Scientist: The target is a bacterial SCP orthologue domain-containing protein from Actinomycetes.

Target sequence: MPVRLRPADPDDVAEALERLAAGAEERADLRLLVKHFLAVLDQRAPGASVEVRVPPYAAVQVIPGVRHTRGTPPAVVETDGATWIALATGALTWAEAEDAGRVSASGQRADLGPHLPLT

Starting minibinder: MIKKIKVGNYTYIIEKEESGNFFVSVYEGEDEKPSAIFRVQNDNGVFTLHNLGYLDDDDPLVIEFMKEIIRLIREYFGIEVKQ

Computed backbone of the complex, before any changes:
């Protein structure tokens, strides 16, 4: 049985967020935070209707809804690590990210606004 | 362009993006969610595979999936890859 993405240790998350707020952009912290918040989203809105992609760190399928069949991918949301973390923590709203061109969304249900923030 | 390819108990959903890169999901049996997810970056025939799923990079399954993905892309998409 494959192991699903799981939220990170809360102390590790807090420390990574502190380093980020202090201006560090360590790759290990970005990877930990991206994976953490994708796991939180998966727990809060499980499903396979939307694939959230945050390369190079992680991707998950989430959110209840109609699934595509015959190998058609679900709706796709793609963004970079910094933008994803900002959305997840509430430092950036979904509308702000869309207006700034910081998210790419395709498909009919690729609006993550109702699920944010994840803190 | 999306192709669905079954190899043993795994199903590879391979999407060729307009950029020439690929996005790949690997499903085991009839599982609802993928066991692995990859992005394949194609830089002028040089492939770089990024593991985006929850399995560790050194997991034997991830290593096997990566080898199969390269083989399947060459076979089913007809792409010449320069090393």
């Amino acid at each position: 049985m494959p192991v699903r993405l799981r939220p990170a240790d809360p102390d590790d998350v807090a420390e990574a967020l502190e380093r980020l707020a202090a201006g560090a952009e360590e790759r290990a912290d970005l990877r930990l935070l991206v994976k953490h918040f994708l796991a939180v989203l998966d727990q809060r809105a499980p499903g396979a209707s939307v694939e959230v992609r945050v390369p190079p760190y992680a991707a998950v399928q989430v959110i209840p809804g109609v699934r595509h069949t015959r190998g058609t991918p679900p709706a796709v949301v793609e963004t970079d690590g910094a933008t994803w973390i900002a959305l997840a923590t509430g430092a950036l709203t979904w509308a702000e990210a869309e207006d700034a061109g910081r998210v790419s969304a395709s498909g009919q249900r690729a609006d993550l606004g109702p699920h944010l923030p994840l803190t | 362009m999306i192709k669905k390819i079954k190899v043993g108990n795994y199903t590879y959903i391979i999407e060729k993006e307009e950029s020439g890169n690929f996005f790949v999901s690997v499903y085991e049996g009839e599982d609802e969610k993928p066991s692995a997810i990859f992005r394949v970056q194609n830089d002028n025939g040089v492939f770089t595979l990024h593991n985006l799923g929850y399995l560790d990079d050194d997991d034997p399954l991830v290593i096997e999936f990566m080898k199969e993905i390269i083989r399947l892309i060459r076979e089913y998409f007809g792409i010449e890859v320069k090393q």

All structures and binding effects here are computed, not measured.

The first design combines E17→D, S35→T and Y54→S. Binder E17 and S35 make no steady contact, while loop residue Y54 rests against target V3, R4 and L5. True or false: this variant would outperform the starting binder.

Colleague: False, the two are predicted to tie, so the starting binder remains the current lead. S54 keeps those neighbours and hydrogen-bonds to the target's V3 backbone, suggesting that the ring is dispensable.

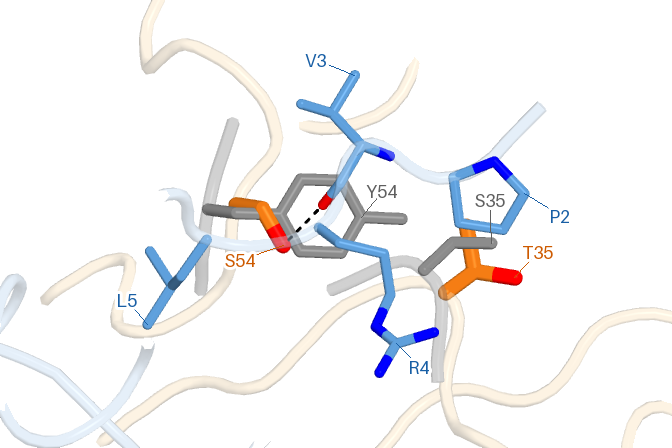
Y54→S and S35→T, with old side chains gray, new ones orange and target P2, V3, R4 and L5 blue. Dashes in these pictures mark polar contacts in a single prediction; a bond that most other predictions lack is treated as absent in the text.

Scientist: Next, Y54→S comes with K33→E. Binder loop residue K33 salt-bridges target D42 and hydrogen-bonds to the G47 and Q61 backbones, but lies near positive R4. Might you tell me if this makes a weaker binder?

Colleague: Not weaker in the predictions, just equivalent. E33 pairs with target R4, but the lysine's bonds disappear, as does binder E15's salt bridge to target R53. Gains and losses may cancel.

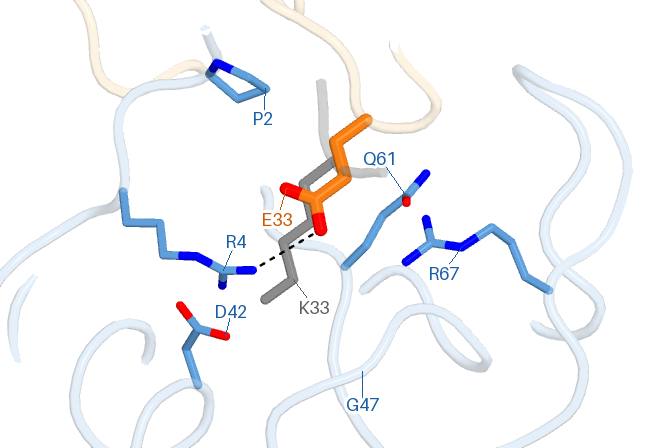
K33→E with target R4, D42, G47 and Q61.

Scientist: I13→L changes a strand residue touching target G71, and P34→L a loop residue against target Q61. Should we consider this a downgrade?

Colleague: Yes, a predicted downgrade, with no reliable placement on the target. Losing proline may loosen the loop, but either mutation could be responsible.

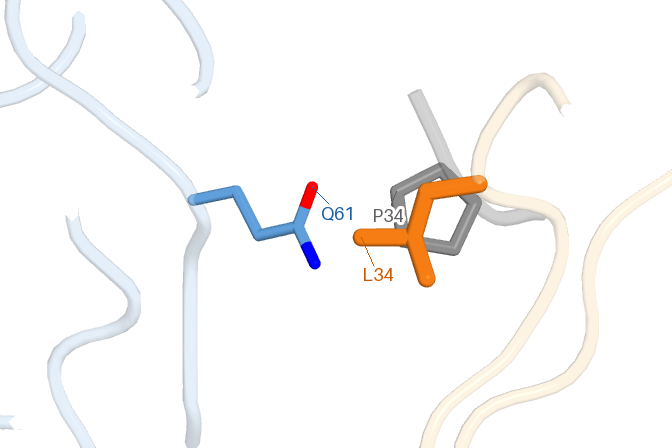
P34→L with target Q61.

Scientist: G53→P replaces a loop glycine that has no lasting target contact. Does this variant bind less well?

Colleague: Yes, it is expected to bind less well, and its bound position is uncertain. Proline restricts the backbone and removes an amide hydrogen, which might disturb neighbouring L52's backbone bond to target A59.

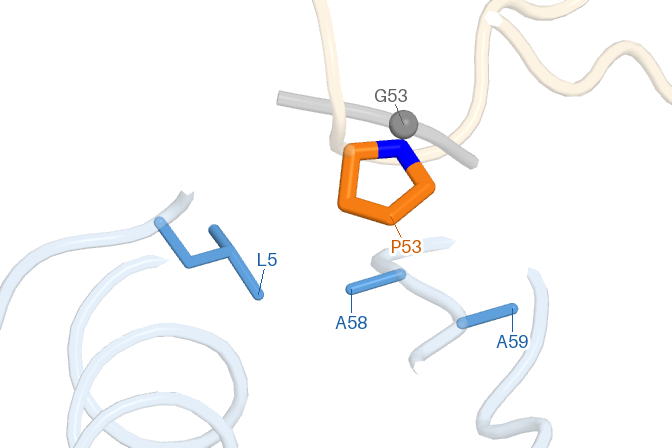
G53→P with target L5, A58 and A59.

Scientist: Take K33→Q, N51→M and Y54→T. These replace the lysine paired with target D42, a strand residue grazing target Y57, and the tyrosine against target V3 to L5. Is binding worse or better?

Colleague: Worse, as modelled. No dependable complex emerges, so contacts cannot tell us which mutation matters.

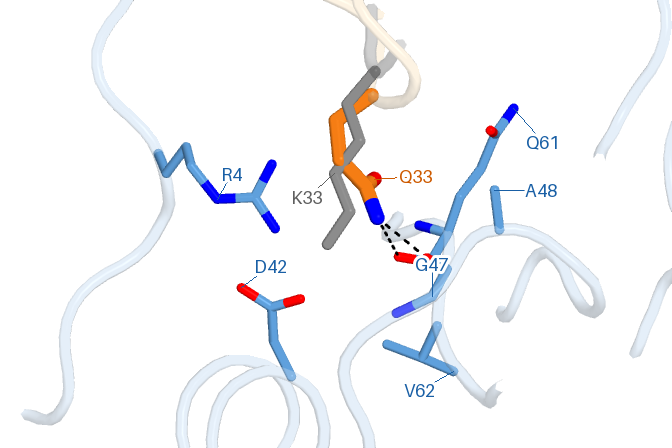
K33→Q with target R4, D42, G47 and Q61.

Scientist: Y54→D alone swaps that ring beside target V3, R4 and L5 for an acid. True or false: it would outperform the current lead.

Colleague: False, the prediction is a tie. D54 touches target R4 and L5 and hydrogen-bonds to the R4 backbone, perhaps compensating for the missing ring.

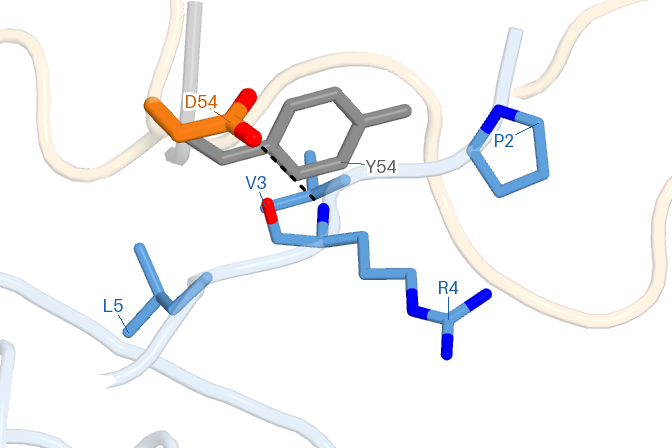
Y54→D with target P2, V3, R4 and L5.

Scientist: R39→F replaces a strand arginine that only brushes target P55 and E78, and Y54→F removes the hydroxyl from the ring against target V3 to L5. I wonder whether this weakens binding.

Colleague: It is predicted to strengthen it, in fact, and both mutations enter the current lead. F39 lies against target P55, and F54 adds target P2. Binder F23 also gains target P55 and E78, and binder H50 gains target P56. Aromatic rings stack well on prolines, a plausible explanation, though neither mutation can take sole credit.

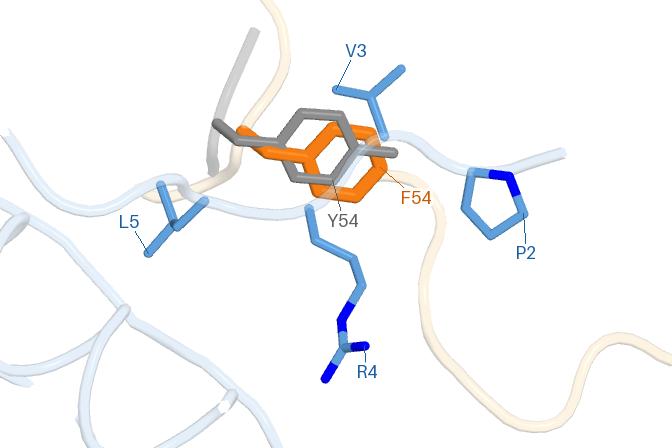
Y54→F with target P2, V3, R4 and L5.

Scientist: F23→E replaces the strand phenylalanine nestled against target R53, P55 and E78. Should it count as a downgrade?

Colleague: Yes, a large predicted downgrade, with no trustworthy docking arrangement. Glutamate could pair with target R53, but it probably forfeits the ring's packing and may repel target E78.

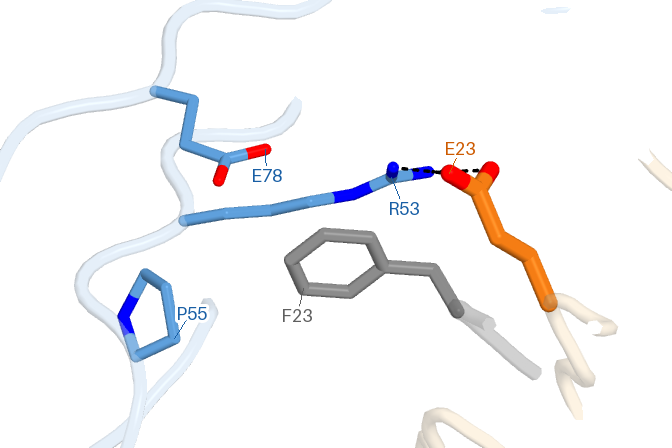
F23→E with target R53, P55 and E78.

Scientist: Now S25→E and D57→L. Binder S25, on a strand, just reaches target E51, and loop residue D57 salt-bridges target R31. Does this design bind less well?

Colleague: Yes, far less well by prediction. E25 puts negative charge beside target E51, and L57 has no steady partner. Both repulsion and the lost salt bridge could contribute.

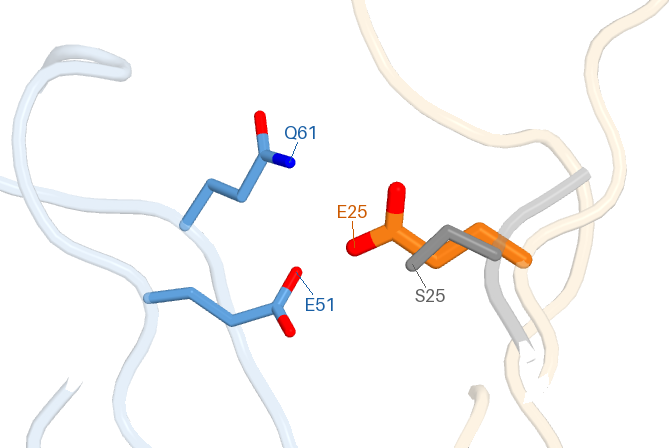
S25→E with target E51 and Q61.

Scientist: Consider K4→L, F23→R and F54→W. Binder K4 has no stable contact, F23 sits on target R53, P55 and E78, and F54 lies along target P2 to L5. Is binding worse or better?

Colleague: Much worse in the calculation, which cannot place the binder reliably. Arginine beside target R53 may bring repulsion as well as poorer packing, although the other mutations cloud the cause.

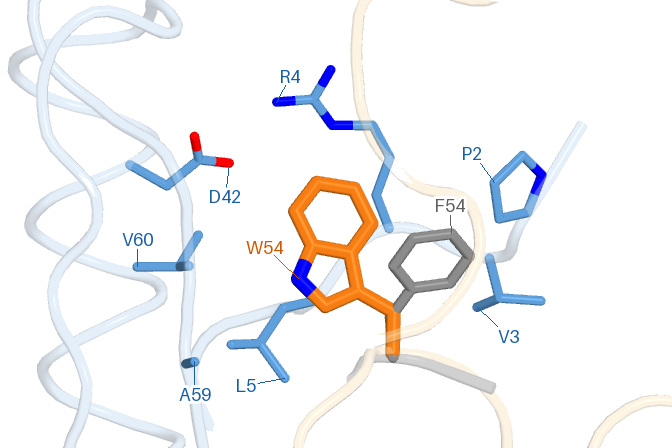
F54→W with target P2, V3, R4 and L5.

Scientist: F23→N changes that same ring on target P55, alongside E32→K and N51→T. Binder loop residue E32 skims target A48, Q61 and R67, and N51 skims target Y57. True or false: this would outperform the current lead.

Colleague: False, it is predicted to underperform badly, with no clear binding geometry. Small, polar asparagine probably cannot replace the ring, but its effect is not isolated.

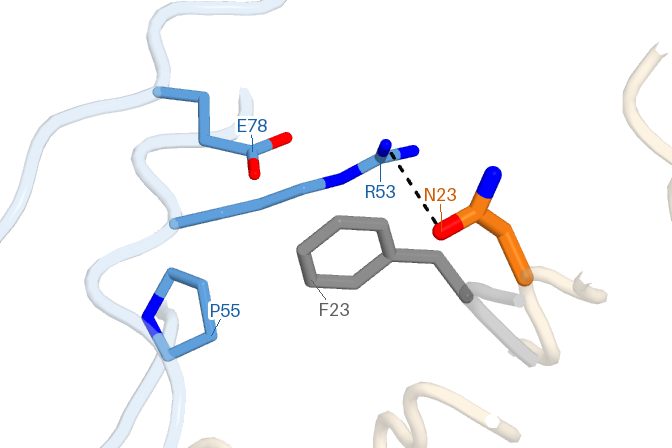
F23→N with target R53, P55 and E78.

Scientist: F23→L keeps a hydrophobic residue by target P55, while S25→A and E32→S alter the light contacts with target E51 and with A48, Q61 and R67. Could you tell me if this makes a weaker binder?

Colleague: Yes, a far weaker predicted binder, whose placement is unresolved. Binder position 23 may need a flat aromatic face beyond mere hydrophobicity, though the accompanying mutations could also hurt.

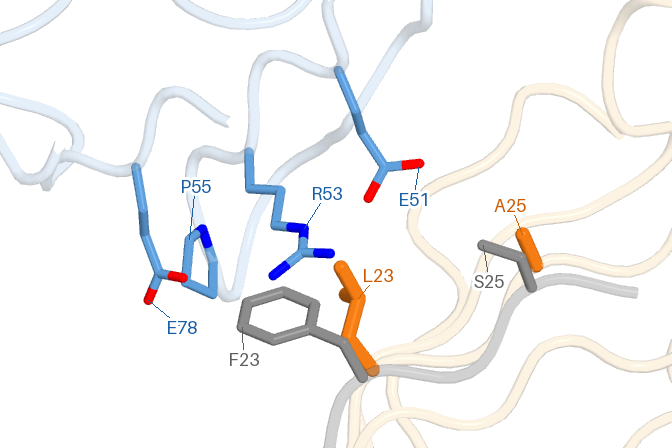
F23→L and S25→A with target E51, R53, P55 and E78.

Scientist: S25→G alone removes the side chain grazing target E51. Is that a downgrade from the current lead?

Colleague: No, a computed upgrade, and it is carried forward. G25 has no steady contact, and binder D57 loses its salt bridge to target R31, so the contacts don't explain the gain. Extra room near target E51 is one possibility.

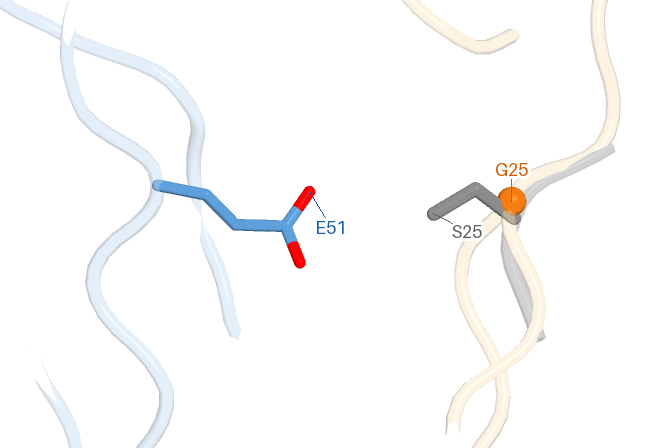
S25→G with target E51.

Scientist: Q41→E changes a strand residue without a regular target partner, and L55→E a loop residue lightly touching target P2. Does this variant bind less well?

Colleague: Yes, less well, as modelled. Neither glutamate finds a steady partner, and new hydrogen bonds from elsewhere in the binder to target M1 and K35 apparently fail to compensate.

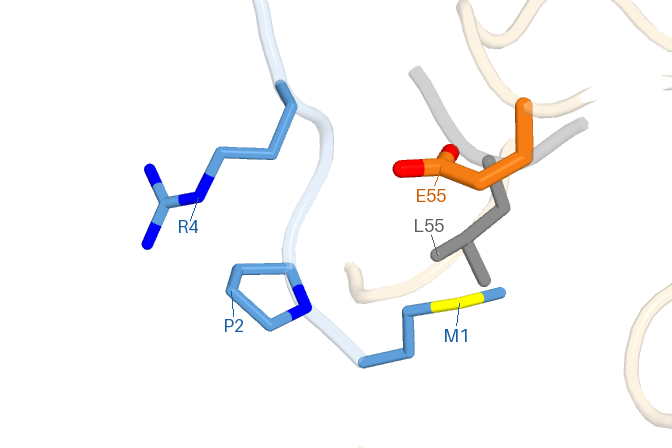
L55→E with target M1, P2 and R4.

Scientist: And with L55→E alone, replacing that leucine near target P2, is binding worse or better?

Colleague: Predicted to be worse. E55 only grazes target R4, although binder F54 gains target K35 and V60. A charge without a firm partner may be a poor exchange for leucine.

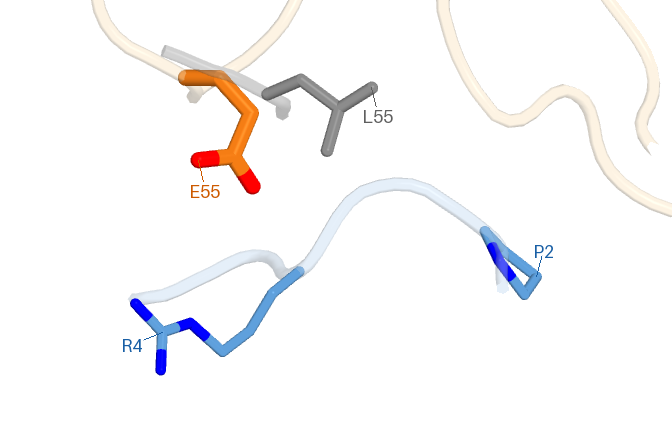
L55→E with target P2 and R4.

Scientist: Now L55→E comes with F47→H on a strand and L61→I in the helix. Binder L55 brushes target P2, while F47 and L61 lack steady contacts. True or false: this would outperform the current lead.

Colleague: True, according to the prediction, and all three are kept. E55 now pairs backbone to backbone with target V3, rests against V3 and L5, and hydrogen-bonds to the R6 backbone. Binder I61 meets target P2, while F54 lets go of target V3. Since L55→E alone does worse, one or both companions probably help the loop settle differently.

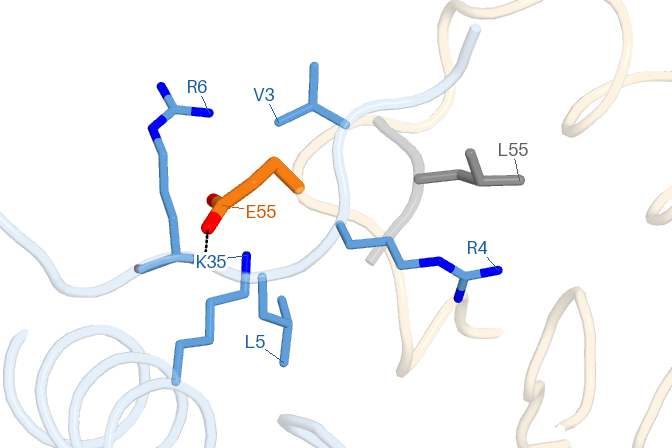
L55→E with target V3, R4, L5, R6 and K35, the old binder overlaid on the new pose.

Scientist: Next come F23→A, E30→R and F54→W. Binder F23 covers target R53, P55 and E78, loop residue E30 salt-bridges target R70, and F54 touches target P2 and R4. I wonder if this makes a weaker binder.

Colleague: Yes, it is expected to be much weaker. A23 scarcely reaches target R53, R30 loses the salt bridge, and W54 shifts to target L5, K35 and L38. Binder E15 also loses its pairing with target R53. The missing ring at 23 fits the earlier losses, but all three mutations may contribute.

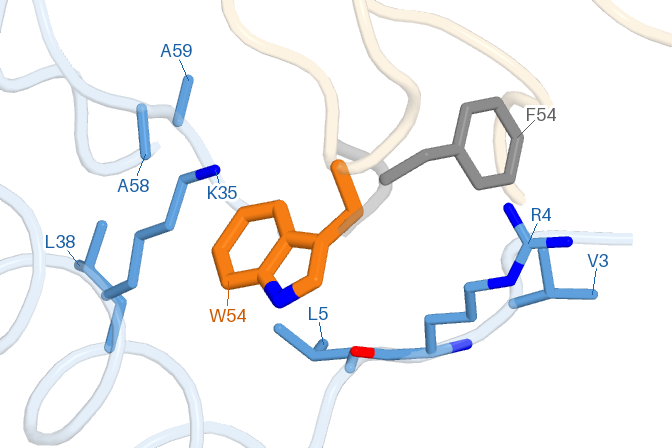
F54→W with target R4, L5, K35 and L38.

Scientist: G53→S adds a small side chain where the loop now skims target R4, L5 and A59. Should we consider it a downgrade?

Colleague: No, a predicted upgrade, and it becomes the current lead. S53 keeps the same faint contacts, while binder I37, F54 and D59 gain packing against target E51, V3 and M1, respectively. Serine may steady the loop in a shape that proline cannot adopt.

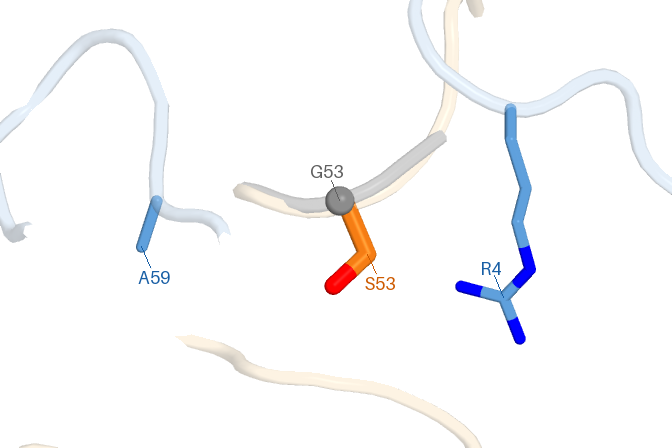
G53→S with target R4 and A59.

Scientist: Which design is best overall?

Colleague: The one carrying S25→G, R39→F, F47→H, G53→S, Y54→F, L55→E and L61→I. It is predicted to bind far better than the start, with a confidently modelled interface.

Final sequence: MIKKIKVGNYTYIIEKEESGNFFVGVYEGEDEKPSAIFFVQNDNGVHTLHNLSFEDDDDPIVIEFMKEIIRLIREYFGIEVKQ

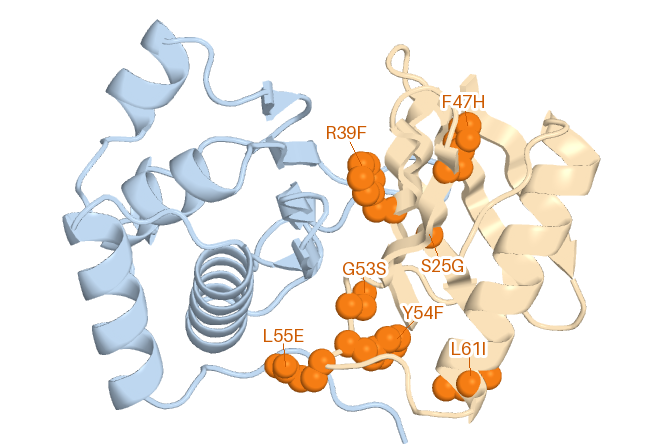
The final complex, with the target pale blue, the binder pale orange and side chains that differ from the start as orange spheres.

Scientist: What does this target want from a binder?

Colleague: The predictions favor aromatic rings around its prolines: binder F23 against target R53, P55 and E78, and binder F39 against P55 and P56. Hydrophobic I37 and L52 on the binder cover target A59, with L52 adding a backbone hydrogen bond. Acidic binder residues E15 and E32 pair with target R53 and R70.

They also favor a binder loop that follows the target's N-terminal stretch, with serine at 53, and F54, I61 and V62 gathered around target P2. Position 54 tolerates serine or aspartate in the starting binder. E55 bonds to the target's backbone and finally salt-bridges target K35, but appears in an improvement only together with H47 and I61.

At binder position 25, glycine is preferred, and an acid facing target E51 looks risky. The predictions argue against proline at 53 and, most consistently, against replacing F23: every design that does so fares far worse, though only F23→E tests that position alone.